The target is a DUF4926 domain-containing protein from Deinococcus, or possibly one domain of it: MTEWTSYAAGMELLDTVRLNQDLPNKGLRAGAVGVIVEVYTSPDYAYEVEFVNDDGSTNVMLPLRQEQLDPM

The starting binder is an antibody Fv with heavy and light variable domains: VH: EVQLVESGGGLVQPGGSLRLSCAASGFTFSSYNMNWVRQAPGKGLEWVSYIDPSGSDTYYADSVKGRFTISRDNAKNSLYLQMNSLRAEDTAVYYCARLPTYTGSYSYYFDEPYWGQGTLVTVSS VL: DIVMTQSPLSLPVTPGEPASISCRSSQSLFLYGDLYELDWYLQKPGQSPQLLIYLASKRASGVPDRFSGSGSGTDFTLKISRVEAEDVGVYYCMQTRTLYTFGQGTRLEIK

Folding the sequences together gives this model.
Amino acid sequence: MTEWTSYAAGMELLDTVRLNQDLPNKGLRAGAVGVIVEVYTSPDYAYEVEFVNDDGSTNVMLPLRQEQLDPM
Amino acid sequence: EVQLVESGGGLVQPGGSLRLSCAASGFTFSSYNMNWVRQAPGKGLEWVSYIDPSGSDTYYADSVKGRFTISRDNAKNSLYLQMNSLRAEDTAVYYCARLPTYTGSYSYYFDEPYWGQGTLVTVSS
Amino acid sequence: DIVMTQSPLSLPVTPGEPASISCRSSQSLFLYGDLYELDWYLQKPGQSPQLLIYLASKRASGVPDRFSGSGSGTDFTLKISRVEAEDVGVYYCMQTRTLYTFGQGTRLEIK
């Protein structure tokens, strides 16, 4: 039903996003940049986001809600 | 054997100050996040404060922000809680705790949690 | 902030009977696969809390098989298949998603 809705939201699989809050016990601060690697639809939408270190290796990967993320 | 031993609790008047200490042994203290958790008499557990391994990132429950300061000395394997402007509602047993951290896709590590025996702080006129 | 709500707050049980404790979070605690950032602790009288279940369903080392955890999303359950006298104490759920939050506790007592 909602291809255009997903496209219009500006956050899709493989998009770059920015965390907008601290997640201290995950070692992440607001402003951390990650990539959406999976999208979940139940019970609410969530995005699996991979955050990488400066050398390109994975730092941490977490499911996050739309309201925790800003599009880039 | 992992041990966390709190000290520094006692009786203090409202508005007073106390400094709690926690001596850690049996693990590489400098590699772990550390926490204070408190429990008022007959009440439930309340998370109080968090500090990262370097000591540079600290967080507090709203009920203690601006009054309590968490710190650590990795050379001495010690965690501290400086408590200022104490109130009656701060009366509690205070626990030093290493609490778990999990990350996505695969939990890279499950580190067992450890709690000290607690130290009692009583804030009373 | 994530709010954790336990029910019941008081749970009298006859020895040998099952017990069930509910914990609900205000936000999803999903981590990946079938794992959730929800731990269960038991605080026996006069003791520090001890871990029973981690990641909603995994039994901590040394915890008897009669303890099990289940749930998904925001709704989690701790079950004791046959309550024993040594199980008396207060049970807490704890979220680990953003810092830490405990439920109010469920006091398990022998009738």
């Amino acid at each position: 039903m909602t291809e255009w809705t997903s496209y219009a939201a500006g956050m899709e699989l493989l998009d770059t996003v920015r965390l907008n809050q601290d997640l201290p016990n995950k070692g992440l601060r607001a402003g951390a940049v990650g990539v959406i690697v999976e999208v979940y639809t139940s019970p609410d939408y969530a995005y699996e986001v991979e955050f990488v270190n400066d050398d390109g290796s994975t730092n941490v990967m977490l499911p996050l809600r739309q309201e925790q993320l800003d599009p880039m | 054997e992992v041990q966390l031993v709190e000290s520094g609790g006692g009786l203090v008047q409202p508005g007073g100050s106390l400094r709690l200490s926690c001596a850690a042994s049996g693990f590489t203290f400098s590699s772990y996040n550390m926490n204070w958790v408190r429990q008022a008499p007959g009440k439930g557990l309340e998370w109080v404060s968090y500090i990262d391994p370097s000591g540079s990132d600290t967080y507090y429950a709203d009920s203690v922000k601006g009054r309590f300061t968490i710190s650590r000395d990795n050379a001495k394997n010690s965690l501290y809680l400086q408590m200022n402007s104490l109130r009656a509602e701060d009366t509690a047993v205070y626990y030093c705790a290493r609490l778990p951290t999990y990350t996505g896709s695969y939990s890279y590590y499950f580190d067992e949690p450890y709690w000290g025996q607690g130290t009692l702080v009583t804030v009373s006129s | 902030d994530i709010v954790m709500t336990q029910s019941p707050l008081s749970l009298p049980v006859t020895p040998g009977e099952p017990a069930s404790i509910s914990c609900r979070s205000s936000q999803s605690l999903f981590l990946y696969g079938d794992l959730y950032e929800l731990d269960w602790y038991l605080q026996k009288p006069g003791q520090s809390p001890q871990l029973l279940i981690y990641l909603a369903s995994k039994r901590a080392s040394g915890v008897p098989d009669r303890f099990s955890g289940s749930g998904s999303g925001t709704d989690f359950t701790l079950k004791i298949s046959r309550v024993e006298a040594e199980d008396v104490g207060v049970y807490y759920c704890m979220q680990t998603r953003t810092l830490y939050t405990f439920g109010q506790g469920t006091r398990l007592e022998i009738k």

The site on the target comprises a stretch from D22 to R29, a strand from V60 to L64 followed by R65 and Q68, and neighbors including Y40, P43 and E48. Binder residues are always labeled heavy or light and numbered sequentially along each chain; unlabeled residues belong to the target. None of these binders has been made or assayed, and all structures and binding effects are computed. Each trial modifies the template, the best design so far.

The first trial changes Y to F at light position 100, in CDR-L3, which is predicted to shift binding favorably. Either ring only grazes N25, so direct contact does not explain the gain. Removing the hydroxyl may instead let the interface resettle: heavy T101 replaces heavy Y50 against N25, light F30 reaches P43, and a backbone hydrogen bond with M61 passes from heavy G104 to heavy S105. The edit enters the template.

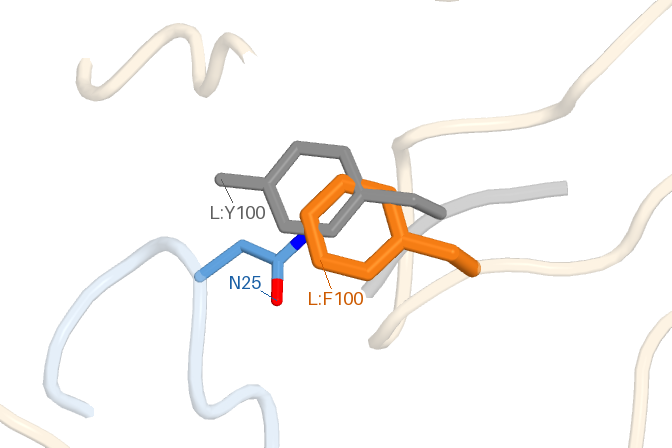
Light Y100F beside N25, with the old side chain in gray, the new one in orange and the target in blue. In every panel, a dashed line is a polar contact in that particular model; the description keeps to bonds found in a majority of the models.

The variant with R to S at light position 97, also in CDR-L3, shows essentially unchanged predicted binding. Arginine donates a hydrogen bond to the backbone of P63, whereas the short serine merely brushes N25. That bond appears to contribute little, perhaps because fixing a long, flexible side chain offsets its benefit. The template keeps arginine.

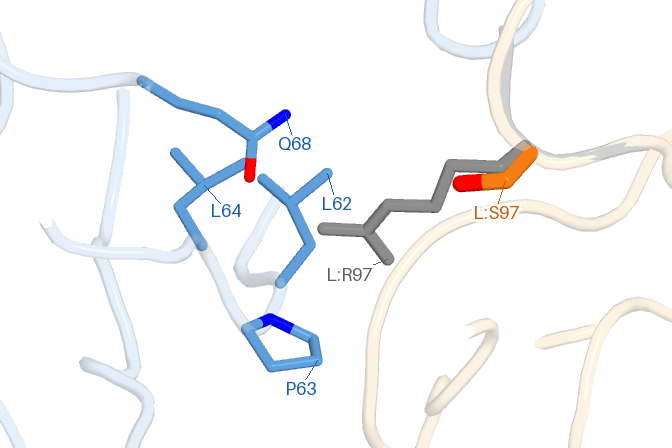
Light R97S with L62, P63, L64 and Q68.

With L to F at light position 99 and F to H at light position 100, predicted affinity falls sharply. In the template, light L99 lies against P24 and hydrogen-bonds to N25 through its backbone, while light F100 sits at the margin of N25. The variant cannot be placed reliably on the target, so its contacts are unknown. Crowding at P24 and a more polar ring at light position 100 are both possible causes. Neither edit is kept.

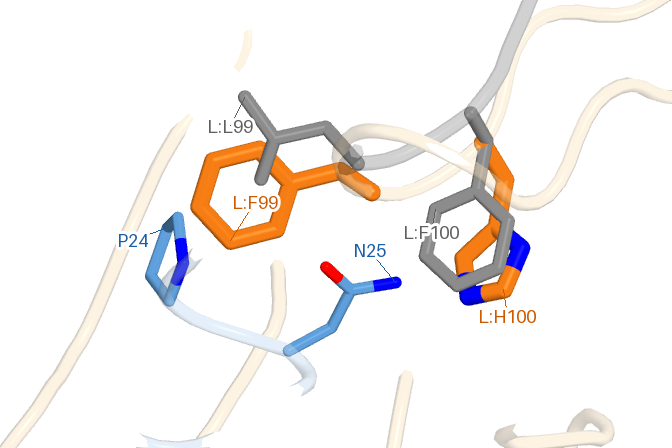
Light L99F and F100H with P24 and N25.

Together, Y to F at heavy position 50, in CDR-H2, and R to Y at light position 97 make a better predicted binder. Heavy F50 gives up the hydrogen bond to the backbone of P24 but still rests on the proline, a natural partner for an aromatic face. Light Y97 exchanges the bond to the P63 backbone for one to Q68, whose amide suits a phenolic hydroxyl. Their contributions cannot be separated, and both are carried forward.

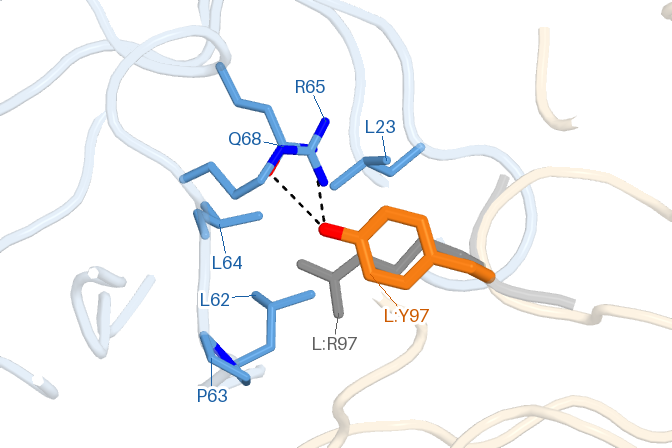
Light R97Y with L23, L62, P63, L64, R65 and Q68.

Placing Y to I at light position 97 and L to N at light position 99 in the template shifts predicted binding very unfavorably. Isoleucine cannot hydrogen-bond to Q68, and asparagine retains neither the packing on P24 nor the backbone bond to N25. Elsewhere, heavy Y59 turns from its bond with D22 toward R29, light F30 leaves Y40, and light S28 meets R65. Since serine was tolerated at light position 97, losing the leucine is the likelier cause, although the trial does not isolate it. The template stands.

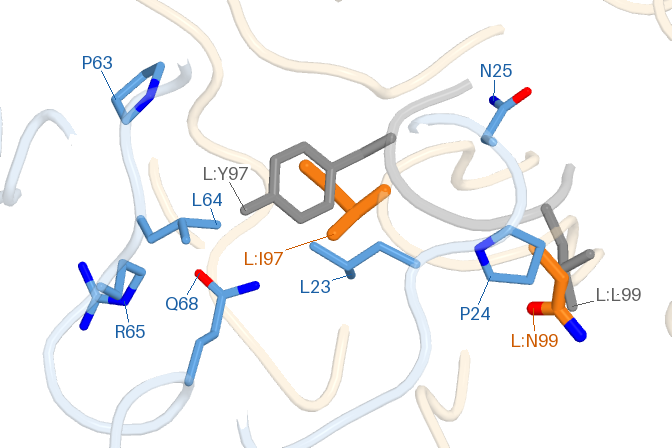
Light Y97I and L99N with L23, P24, N25, P63, L64, R65 and Q68.

The variant with L to W at light position 31, in CDR-L1, shows reduced predicted binding. Leucine only skims K26 and P63, whereas tryptophan lies on P63 and hydrogen-bonds to its backbone, while its own backbone bonds to R65. Heavy N33, F50 and T103 also gain contacts, but heavy Y59 loses D22 and heavy S105 loses its backbone bond with M61. The large ring seems to win local contact by displacing the binder, and it is not retained.

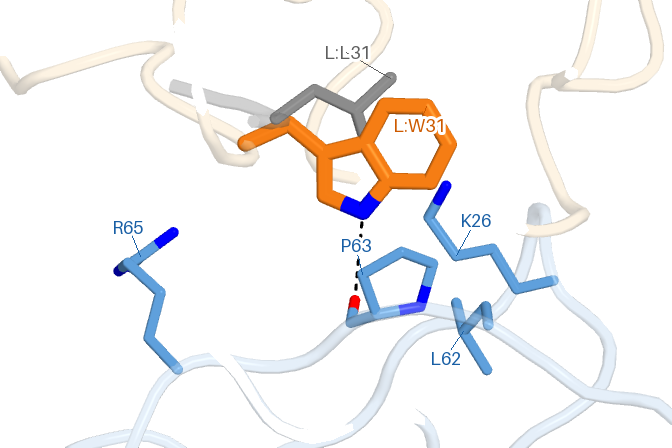
Light L31W with K26, L62, P63 and R65, the old binder superimposed on the new pose.

For S to G at heavy position 56, in CDR-H2, predicted affinity stays level. Both residues are only marginally in contact with R29, so removing the small side chain probably costs nothing the interface uses. Serine remains.

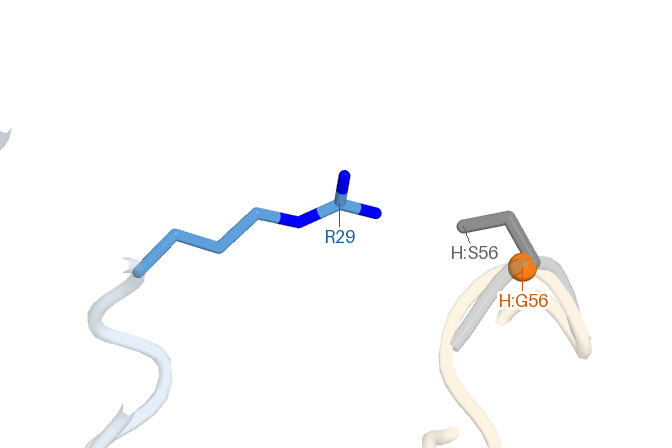
Heavy S56G beside R29.

Changing Y to D at heavy position 102, in CDR-H3, gives a roughly equivalent predicted binder. A backbone hydrogen bond to K26 gives way to a salt bridge with the same lysine. Heavy T101 leaves N25, and heavy Y106 loses a bond to E38 while settling against T58. The charges are complementary, but these losses and the cost of desolvating aspartate may cancel the benefit. The template keeps tyrosine.

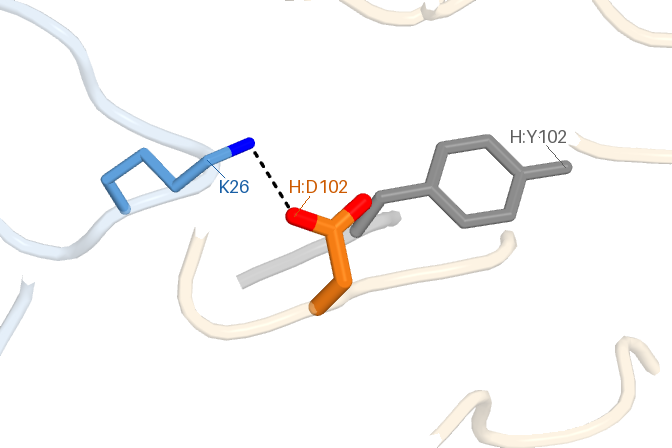
Heavy Y102D beside K26.

Introducing F to L at heavy position 50 moves predicted binding in the unfavorable direction. Phenylalanine sits against P24, whereas leucine hardly reaches P24 or N25. Hydrophobicity alone appears insufficient without the reach and flat face of the ring, and the edit is dropped.

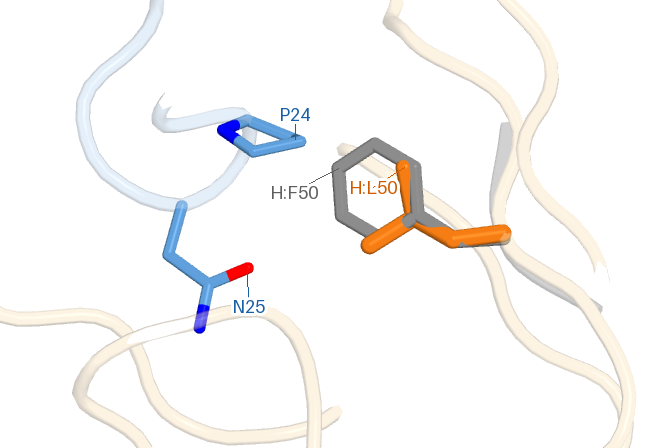
Heavy F50L with P24 and N25.

The variant with L to Y at light position 31 shows weaker predicted binding. Tyrosine turns a glancing contact with P63 into packing, while heavy F50 gains N25 and light Y32 gains Y40. However, M61 loses both its backbone bond with heavy S105 and its packing with heavy Y106. As with tryptophan, a ring here seems to pull CDR-H3 away from the target strand, so leucine stays.

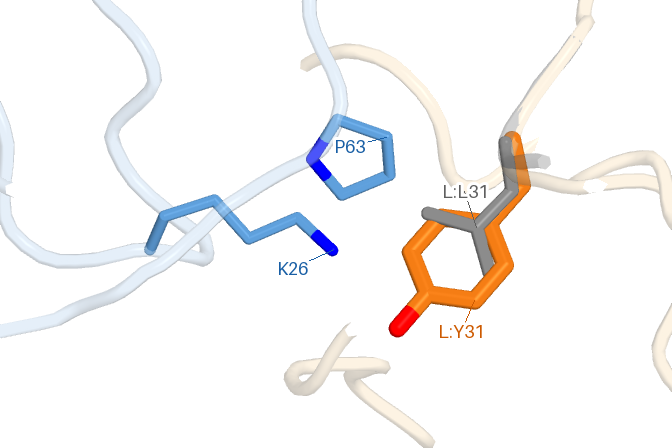
Light L31Y with K26 and P63, the old binder superimposed on the new pose.

With Q to H at light position 27, in CDR-L1, and F to Y at light position 100, predicted affinity falls. Histidine loses the hydrogen bond that glutamine makes to R65 and only brushes R65 and Q68. Tyrosine now packs against N25, while heavy Y106 loses its bond to E38. The result agrees with the earlier preference for phenylalanine at light position 100, though either edit could be responsible. Neither is adopted.

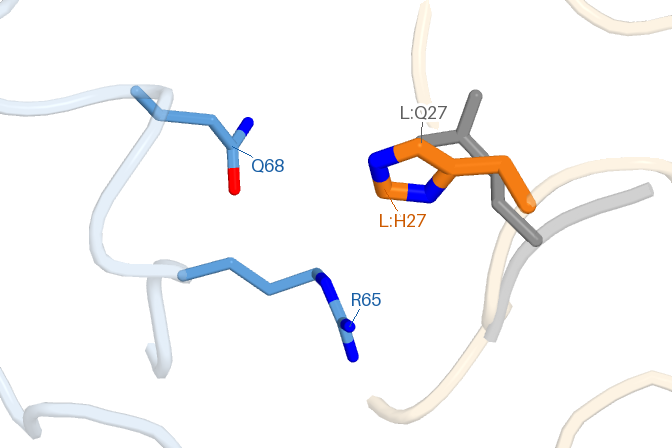
Light Q27H with R65 and Q68.

Combining Y to F at heavy position 59, in CDR-H2, with Q to E at light position 27 yields a predicted binder on a par with the template. Heavy F59 cannot hydrogen-bond to D22, but still lies on D22 and P24 and also meets R29. Light E27 converts the hydrogen bond with R65 into a salt bridge. Light Y97 gains L23 and light T98 bonds to the D22 backbone, while light F30 leaves Y40. Gains and losses may balance, and the template is unchanged.

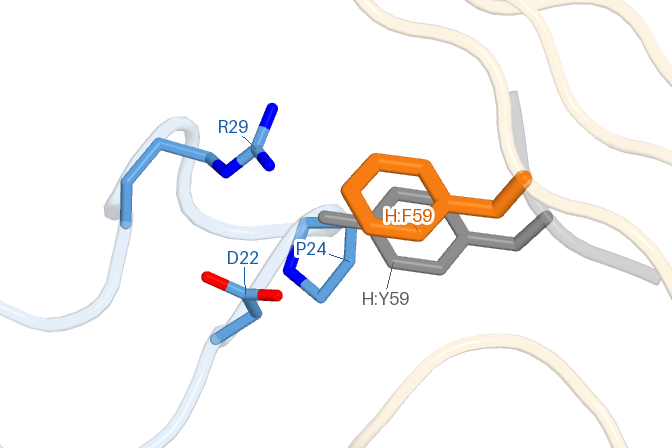
Heavy Y59F with D22, P24 and R29.

The edit of F to N at heavy position 50 shifts predicted binding unfavorably. The small, polar asparagine gives up P24 and holds no lasting contact with the target, and heavy Y59 also loses its hold on D22. The phenyl ring may therefore support neighboring contacts as well as its own, and it is kept.

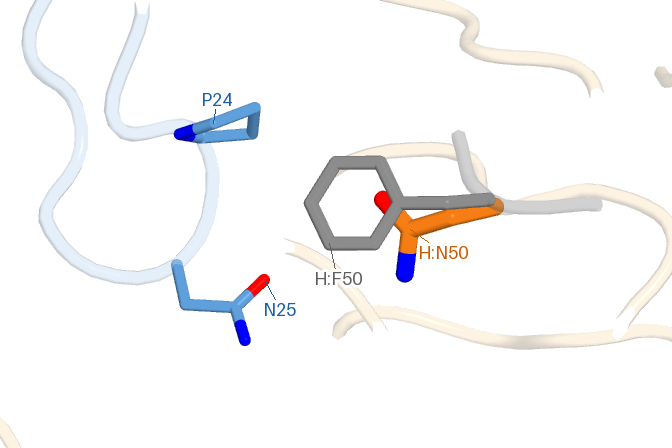
Heavy F50N with P24 and N25.

The variant with F to I at heavy position 50 shows diminished predicted binding. Isoleucine loses P24 and only grazes N25. Like leucine, it is nonpolar but apparently lacks the shape to cover the proline. The template retains phenylalanine.

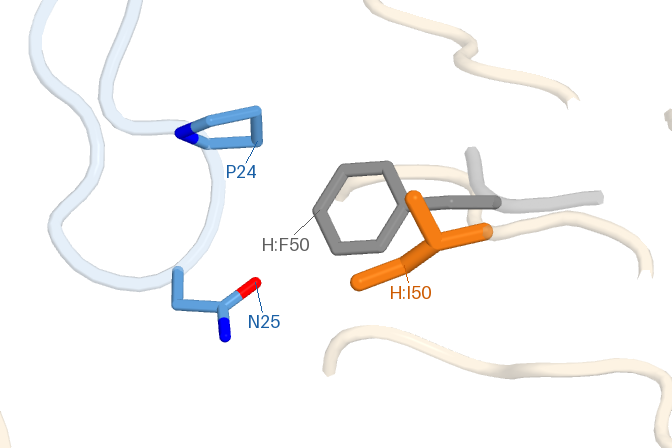
Heavy F50I with P24 and N25.

For F to W at light position 30, in CDR-L1, predicted affinity rises. Phenylalanine lies against Y40 and P63; tryptophan keeps both and extends to P43. The broader indole plausibly suits this patch of tyrosine and proline rings, adding nonpolar contact without disturbing the rest of the interface. The edit is carried forward.

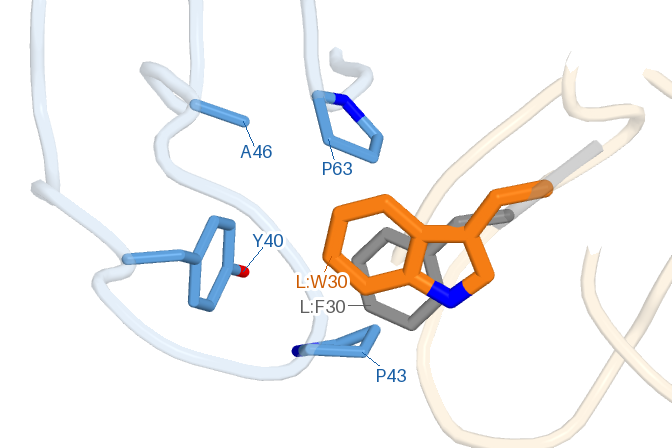
Light F30W with Y40, P43, A46 and P63.

The best design overall combines heavy Y50F with light F30W, R97Y and Y100F. It is predicted to bind far better than the starting Fv, although its modelled interface is only moderately confident.

Its sequence is: VH: EVQLVESGGGLVQPGGSLRLSCAASGFTFSSYNMNWVRQAPGKGLEWVSFIDPSGSDTYYADSVKGRFTISRDNAKNSLYLQMNSLRAEDTAVYYCARLPTYTGSYSYYFDEPYWGQGTLVTVSS VL: DIVMTQSPLSLPVTPGEPASISCRSSQSLWLYGDLYELDWYLQKPGQSPQLLIYLASKRASGVPDRFSGSGSGTDFTLKISRVEAEDVGVYYCMQTYTLFTFGQGTRLEIK

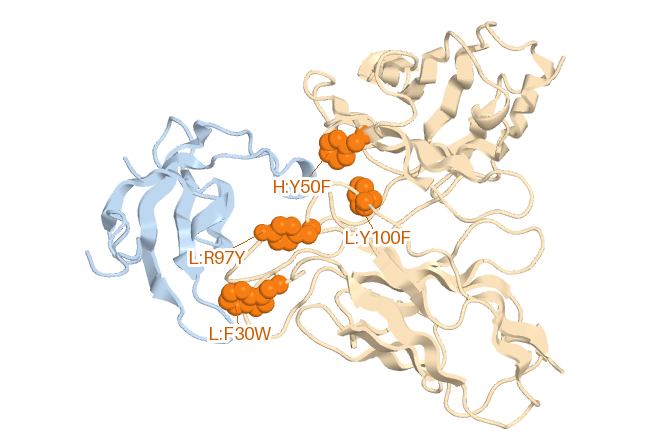
The final complex, with the target in pale blue, the binder in pale orange and the side chains that differ from the start as orange spheres.

For this target, the predictions favor covering the prolines with well-fitted nonpolar side chains. P24 is served by an aromatic ring at heavy position 50, together with light L99 and heavy Y59, and the patch of Y40, P43 and P63 by tryptophan at light position 30. Phenylalanine is preferred to tyrosine at light position 100, and tyrosine at light position 97 supplies a hydroxyl for Q68, although its separate benefit is unresolved. Around these lie polar contacts that persist from the start: heavy D57 with R29, heavy Y59 with D22, light E37 with K26, heavy S105 with E48, and the backbones of light T96 and L99 with N25. CDR-H3 also keeps a backbone bond with M61.

The predictions disfavor aliphatic or small polar residues at heavy position 50 and large rings at light position 31, where added contact accompanies loss of that bond with M61. They also caution against replacing light L99, though it was only changed alongside other edits. New salt bridges to K26 or R65 bring no net predicted gain in the variants tried.